# Designing a minibinder for a cupin domain

A phenylalanine on the target, a cupin domain-containing protein from Actinomycetota, lies against the first helix of an 80-residue minibinder. Nearby, a binder strand pairs with the target's N-terminal strand.

Target sequence: MTQLFVLGDEAEASDAPAVVLLDMPPGYVLFRHAHICHRFEVVVKGSMRAGDRTLGPGDVMEAKPGEWYGPHVAGPEGCTTAEVFGTLDGVFRVLAESDDGPREYDFRRGEVPPDYEPLL

Starting binder: MRRRLIVIRVRVTGIESPAEYENLFFILQLVYVGLYELARREGLVEITVNLTYAEAREVARRYREGKDIREILREVERRR

A model of the two together, with the target as the first chain:
């Protein structure tokens, strides 16, 4: 289950923060990517491997705008994270690798990396 | 005007492979965009949907084709 929390009227200003609660099943891999805004990731439950570190409840990771992070691997109990994005815009605008190198994708325009377009 | 918290909850079931988990990231982003637009348009403060992987994929695909999110969700329910 994933939950998105946003402020209604202020979301149009695109500078209102948003929160995502993400439940990762055991062994889930969050691929390497970046967002266009500042972002904090707080481990709430379970564990997550990030590089050579294992993060547990209460641990926090930061990513600056355009700063790549991942892959992150959910531990044997899974991992629940709360991700705080500086803007809602930053949730929907993502830098991801593609066959032609890194590119920005804006999901509000229906943009998806070609390697992930099996949905089409 | 009072500030309101909008909460969008999506549960996806029936995911069977690592490749499906990777695709799910992009499926969910498109589903969230559609549901957020719906919440804004209709003045809703909460939307909860429970979808199978196949249903979530279909919702995302039709949304990208420009179809109305409310109609897509109605059709998914009808096919159940």
């Amino acid at each position: 289950m994933t939950q998105l929390f946003v402020l209604g009227d202020e979301a149009e200003a695109s500078d209102a923060p948003a929160v995502v609660l993400l439940d990762m099943p055991p062994g889930y891999v969050l691929f390497r990517h970046a967002h266009i805004c500042h972002r904090f990731e707080v481990v709430v439950k379970g564990s997550m491997r990030a590089g050579d570190r294992t993060l547990g409840p209460g641990d926090v990771m930061e990513a600056k705008p355009g700063e790549w992070y991942g892959p992150h691997v959910a531990g044997p109990e899974g991992c629940t994270t709360a991700e705080v994005f500086g803007t809602l815009d930053g949730v929907f605008r993502v830098l991801a690798e593609s066959d032609d190198g890194p590119r920005e994708y804006d999901f509000r325009r229906g943009e998806v990396p070609p390697d992930y377009e099996p949905l089409l | 005007m009072r500030r309101r918290l909008i909460v969008i909850r999506v549960r996806v079931t029936g995911i069977e492979s690592p490749a499906e988990y990777e695709n799910l990231f992009f499926i969910l982003q498109l589903v969230y965009v559609g549901l957020y637009e719906l919440a804004r348009r209709e003045g809703l403060v909460e939307i909860t949907v429970n979808l199978t992987y196949a249903e979530a994929r279909e919702v995302a695909r039709r949304y990208r084709e420009g179809k109305d999110i409310r109609e897509i969700l109605r059709e998914v329910e009808r096919r159940r």

All structures and binding effects here are computed, not measured. Each step mutates the best design so far, and its mutations carry forward only if it improves on that design.

## The first helix and the paired strand

Problem: Would F26H+Y32P be preferred over the starting design for engaging the target?

Solution: No, the starting design is predicted to bind better. Binder Phe26 nestles among target Phe31, Phe107, Val112, Pro113 and Tyr116, while binder Tyr32 hydrogen-bonds to the backbone of target Thr2 and Gln3. The variant cannot be placed reliably. Histidine's polarity or proline's disruption of the helix could be responsible.

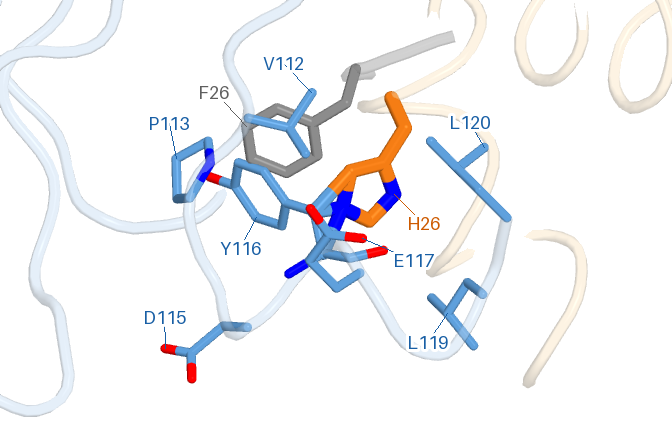
F26H near target Val112, Pro113 and Tyr116, with the old side chain gray, the new one orange and target residues blue. These views use one predicted model apiece and draw its polar contacts as dashes; the text follows the consensus of the predictions, so the two can differ.

Problem: Is L5V+L28I neutral for binding?

Solution: Yes, it is predicted to be about neutral. Binder position 5 still rests on target Phe5, and position 28 still grazes target Thr2, as suits conservative hydrophobic swaps.

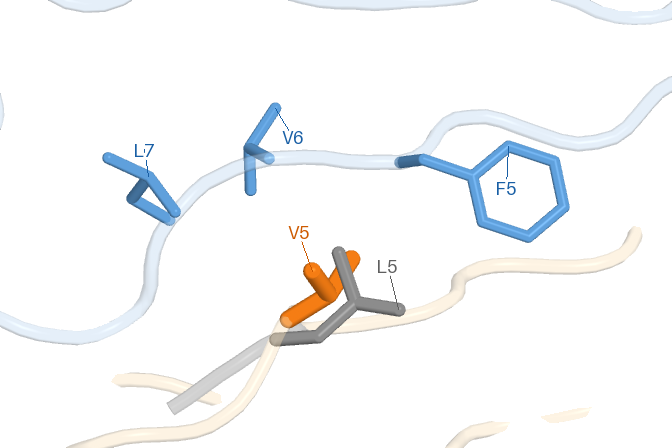
L5V beside target Phe5, Val6 and Leu7.

Problem: Categorise Q29A+L30Q+R62Q: affinity-enhancing, affinity-reducing or affinity-neutral?

Solution: Strongly affinity-reducing, as modelled. No dependable complex emerges. Binder Gln29 originally meets target Phe107, and binder Leu30 meets target Gly110 and Val112. Shortening one and making the other polar may spoil that packing. Binder Arg62 has no stable contact to lose.

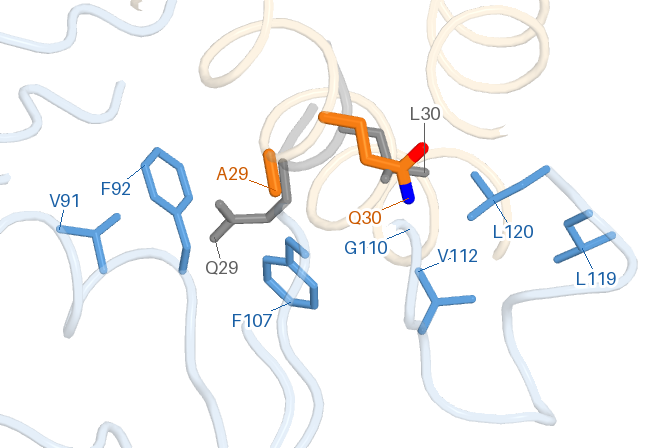
Q29A+L30Q near target Phe107, Gly110 and Val112.

Problem: Would R2H+V10S+F25L hurt how this binder sticks?

Solution: Yes, it is predicted to hurt badly, leaving the placement uncertain. Leucine may cover target Phe31 and Phe107 less well than binder Phe25 does. Serine may also loosen the strand where binder Val10 pairs with target Thr2.

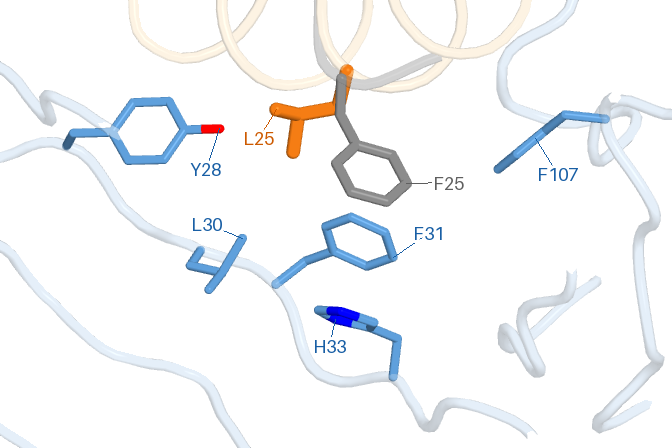
F25L, overlaid on the earlier pose, near target Phe31 and Phe107.

Problem: Would R11G+Q29M+R57E be preferred over the starting design?

Solution: No, its predicted binding is far worse, with no clear docking. Binder Arg11, Gln29 and Arg57 originally touch target Met1, Phe107 and Leu119, respectively, so the damage could arise in several places.

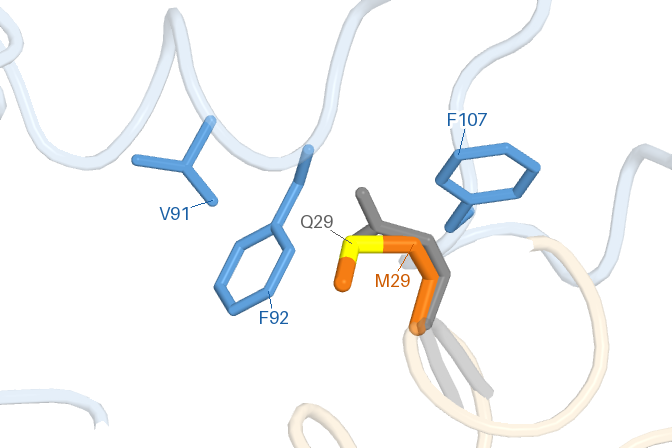
Q29M, overlaid on the earlier pose, near target Val91, Phe92 and Phe107.

Problem: Is R3E+Y36M a neutral change?

Solution: No, it is computed to be highly detrimental, and the binding mode is unresolved. Binder Tyr36 lies against target Val6 and Leu88, whereas binder Arg3 only brushes target Leu7. Losing the ring is a plausible cause, though the charge reversal may contribute.

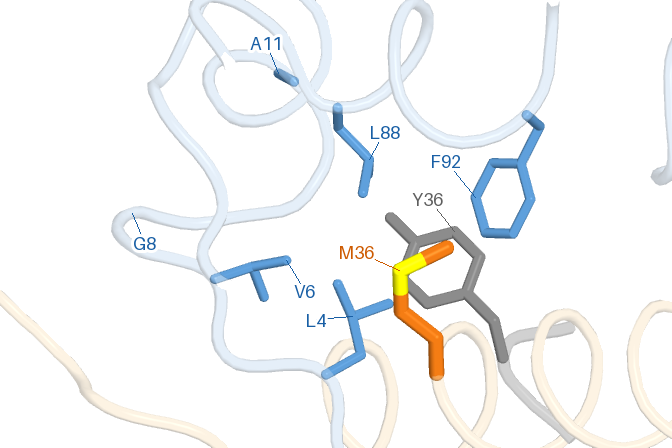
Y36M near target Val6, Leu88 and Phe92.

Problem: Is F25L+L30F affinity-enhancing, affinity-reducing or affinity-neutral?

Solution: Sharply affinity-reducing in the prediction, which yields no trustworthy arrangement. The binder again loses its ring against target Phe31 and Phe107, while a bulkier residue 30 may crowd target Gly110 and Val112.

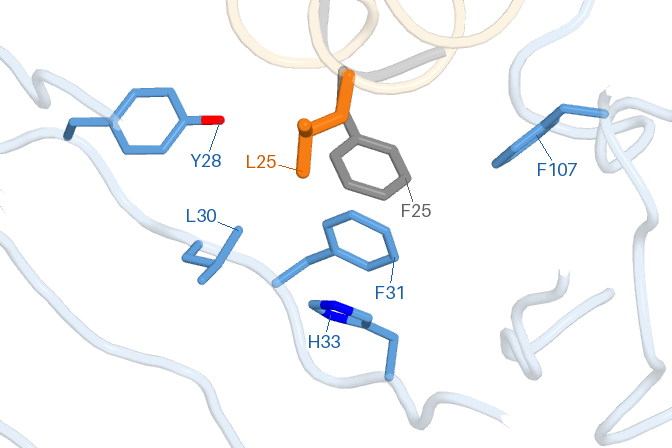
F25L, superimposed on the earlier pose, beside target Phe31, His33 and Phe107.

Problem: Would R11E+Q29A+Y53L hurt binding?

Solution: Yes, a large loss is expected. The variant finds no convincing fit, perhaps because it alters the side chains touching target Met1 and Phe107. Binder Tyr53 makes no lasting target contact but could support the fold.

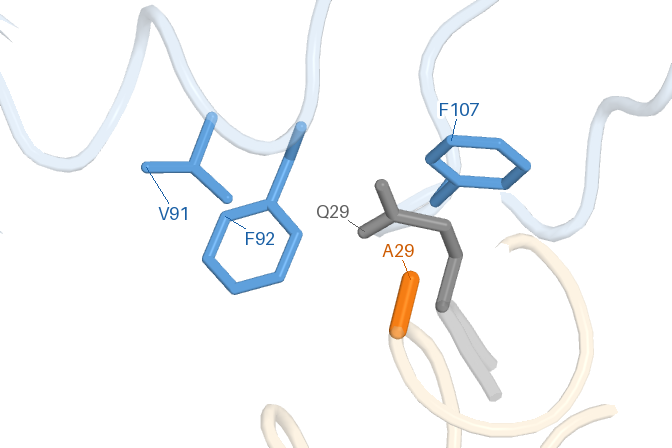
Q29A near target Val91, Phe92 and Phe107.

Problem: Would R3Y+L30K+Y36M engage the target better than the starting design?

Solution: No, it is predicted to bind far worse, in no well-defined position. Lysine brings charge to where binder Leu30 meets target Val112, and the ring against target Val6 and Leu88 disappears again. Either could be costly.

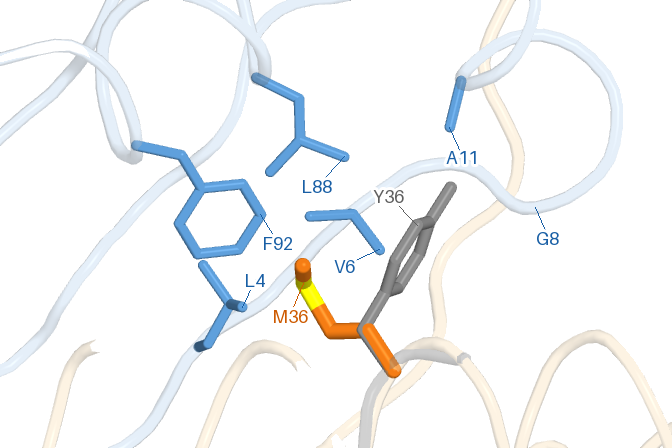
Y36M, overlaid on the earlier pose, near target Val6 and Leu88.

Problem: Is M1Q+R3K+F26Y neutral as far as binding goes?

Solution: Yes, predicted binding is about the same. Binder Tyr26 keeps the aromatic contacts but loses target Val112, and binder Glu22 leaves target Tyr116. Binder Lys3 gains a salt bridge to target Glu12, so gains and losses may cancel.

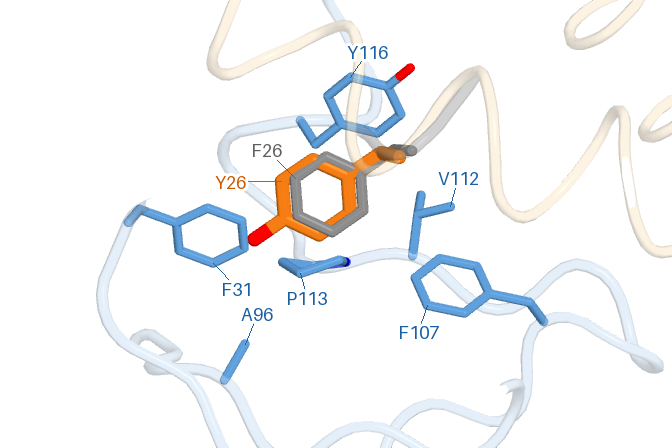
F26Y among target Phe31, Phe107, Pro113 and Tyr116.

Problem: Does I8E+Y21L enhance, reduce or preserve affinity?

Solution: It greatly reduces predicted affinity, and no reliable complex forms. Binder Ile8 pairs with and leans on target Leu4, a hydrophobic neighbour that probably suits glutamate poorly. The binder also loses its ring against target Pro25 and Tyr28.

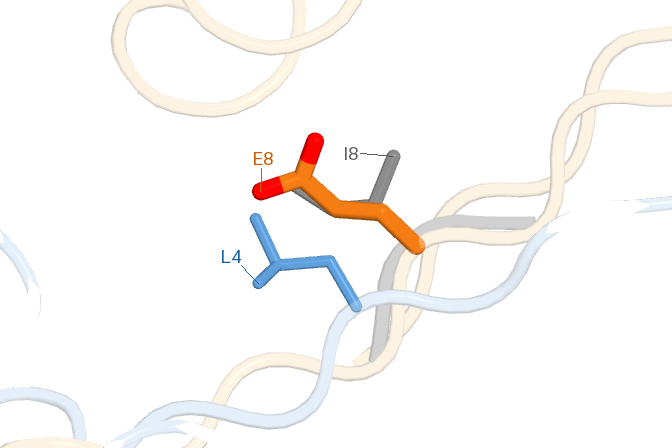
I8E, overlaid on the earlier pose, beside target Leu4.

Problem: Would I6E+L30F+R64F weaken the binder's hold?

Solution: Yes, it is predicted to hurt. Binder Glu6 keeps the backbone hydrogen bond to target Val6 but loses the packing there, and the neighbouring backbone bond to target Gly8 disappears. Binder Phe64 cannot reproduce arginine's salt bridge to target Glu117 or hydrogen bond to target Gly110. Binder Phe30 reaches target Leu120, apparently without compensating.

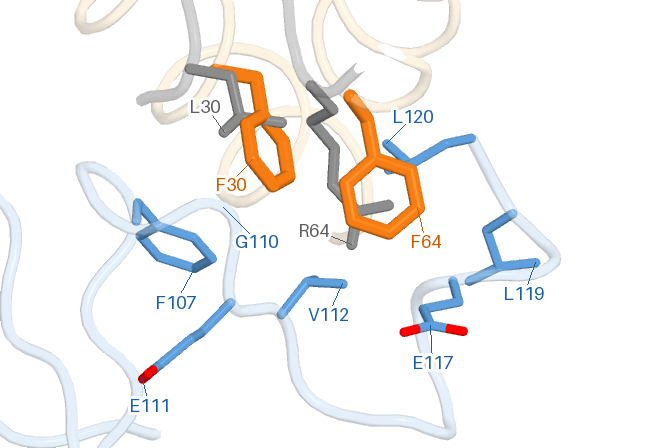
L30F+R64F near target Gly110, Val112, Glu117 and Leu120.

## The aromatic patch and its rim

Problem: Would F25W+Y32F+V33Y be preferred over the starting design?

Solution: Yes, it is predicted to bind better and becomes the best design so far. Binder Trp25 retains target Phe31 and Phe107 and adds Leu30, His33 and Val94. Binder Phe32 gives up tyrosine's hydrogen bonds but gains target Phe92, while binder Tyr33 keeps target Phe92 and Arg108 and loses Phe107. Broader aromatic packing probably helps, though no single mutation can be credited.

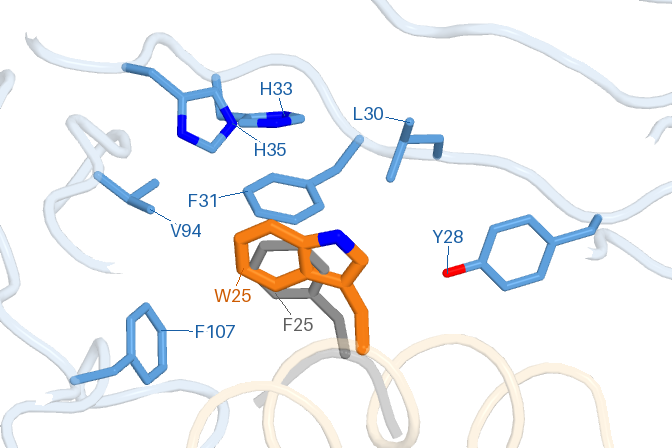
F25W among target Leu30, Phe31, His33, Val94 and Phe107.

Problem: Is adding Y21E+E22Q a neutral change?

Solution: No, it is modelled as beneficial, and both mutations carry forward. Binder Glu21 still touches target Pro25 and Tyr28, while position 22 loses its hydrogen bond to target Tyr116. A distant salt bridge appears between binder Arg4 and target Glu10, but the local contacts do not explain the gain.

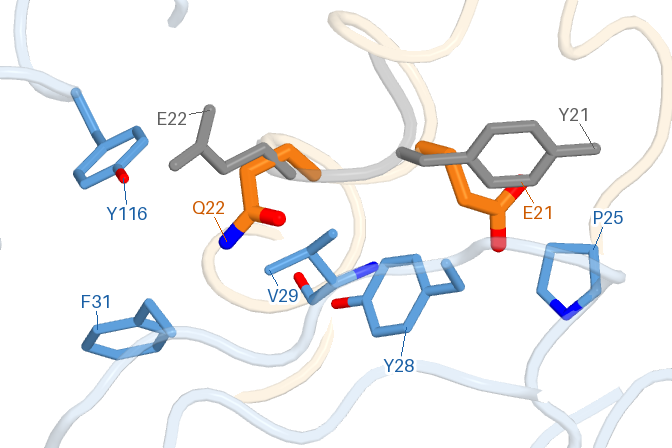
Y21E+E22Q near target Pro25, Tyr28 and Tyr116.

Problem: Categorise Q22K+Y33A: affinity-enhancing, affinity-reducing or affinity-neutral?

Solution: Affinity-reducing, by prediction. Binder Ala33 still touches target Phe92 and Arg108 but offers much less surface. That may outweigh the contact binder Lys22 makes with target Tyr116.

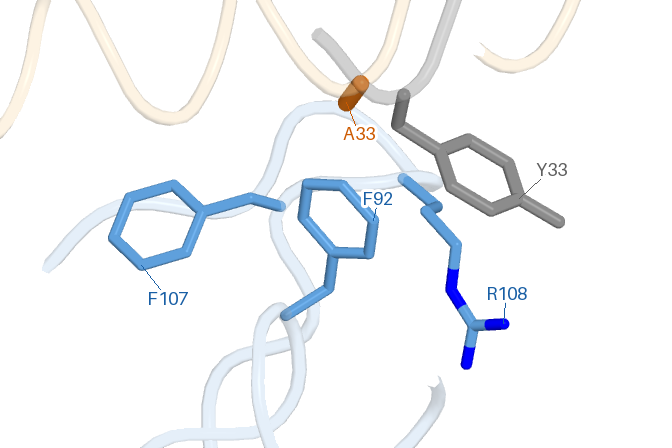
Y33A beside target Phe92, Phe107 and Arg108.

Problem: Would E21V+R40K+R61W hurt how the binder sticks?

Solution: Yes, it is expected to hurt. Binder Val21 loses target Pro25, and binder Lys40 lacks arginine's hydrogen bond to the backbone of target Glu10. Binder Trp61 keeps target Leu120, but binder Arg57 loses its hydrogen bond to target Leu119. These losses may add up.

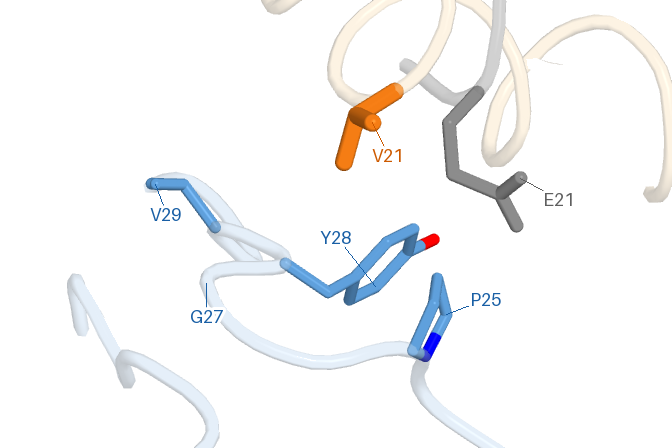
E21V near target Pro25 and Tyr28.

## The strand and helix flanks

Problem: Would I6A+Q22M+N23Y be preferred over the best design so far?

Solution: No, its predicted binding is weaker. Binder Ala6 keeps its backbone bond to target Val6, and binder Met22 and Tyr23 reach target Tyr116. However, binder Trp25 loses target Leu30 and binder Phe32 loses target Gln3, suggesting a less snug helix.

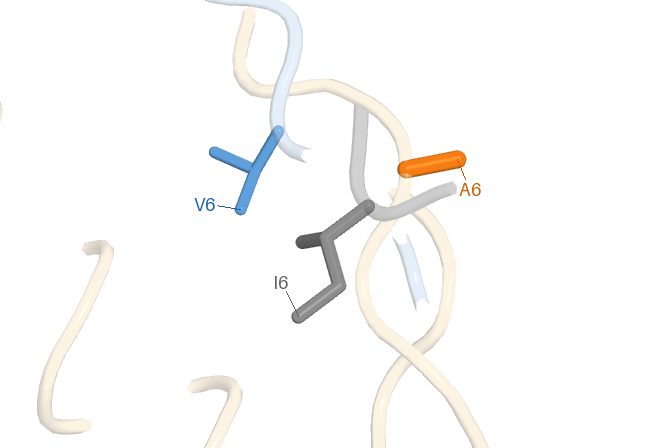
I6A beside target Val6.

Problem: Is Q29R+Y36M neutral for binding?

Solution: No, it is computed to be detrimental. Binder Arg29 preserves the hydrogen bond that Gln29 now makes to the backbone of target Val91. Binder Met36 keeps target Val6 and Leu88 and adds Phe92. These contacts do not explain the decline, although the distant salt bridge to target Glu10 is lost.

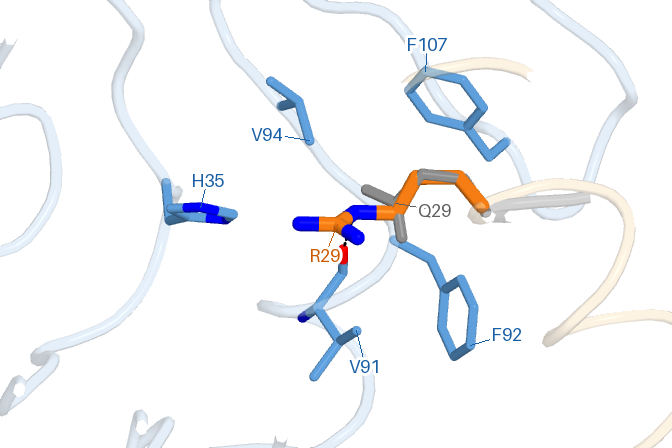
Q29R near target Val91, Phe92 and Phe107.

Problem: Is A19R+V45T+Y63W affinity-enhancing, affinity-reducing or affinity-neutral?

Solution: Affinity-enhancing in the prediction, so all three mutations are kept. Binder Trp63 reaches target Arg108, where an indole ring could favourably meet the positive side chain, and binder Leu30 regains target Gly110 and Val112. Binder Arg19 and Thr45 make no consistent target contact but may contribute indirectly.

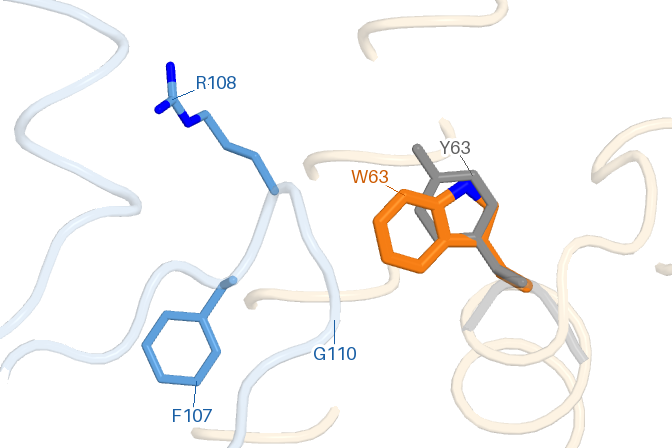
Y63W near target Phe107, Arg108 and Gly110.

## What the target wants

The best design overall carries A19R+Y21E+E22Q+F25W+Y32F+V33Y+V45T+Y63W and is predicted to bind far better than the start, with a confidently modelled interface.

Final binder: MRRRLIVIRVRVTGIESPREEQNLWFILQLVFYGLYELARREGLTEITVNLTYAEAREVARRWREGKDIREILREVERRR

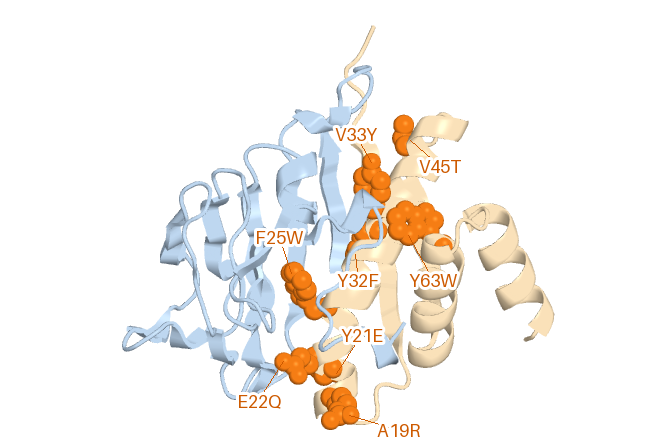
The final complex, with the target pale blue, the binder pale orange and side chains that differ from the start as orange spheres.

The predictions favour a binder strand, residues 4 to 11, whose backbone pairs with target Thr2, Leu4, Val6 and Gly8, with hydrophobic isoleucines at binder positions 6 and 8.

On the binder's first helix they favour an aromatic face: Trp25 and either phenylalanine or tyrosine at 26 against target Phe31 and Phe107, binder Phe32 and Tyr33 around target Phe92, and binder Tyr36 against target Val6 and Leu88. Binder Gln29 and Leu30 complete this face, with Glu21 and Gln22 at its rim. On the second helix, binder Trp63 meets target Arg108 and binder Arg64 pairs with target Glu117.

The predictions disfavour variants with acidic residues in the strand, proline in the first helix, smaller side chains at 25, 26, 33 or 36, or any of the tested replacements at 29, 30 and 64. Because every step combines mutations, each preference for a single position remains an inference.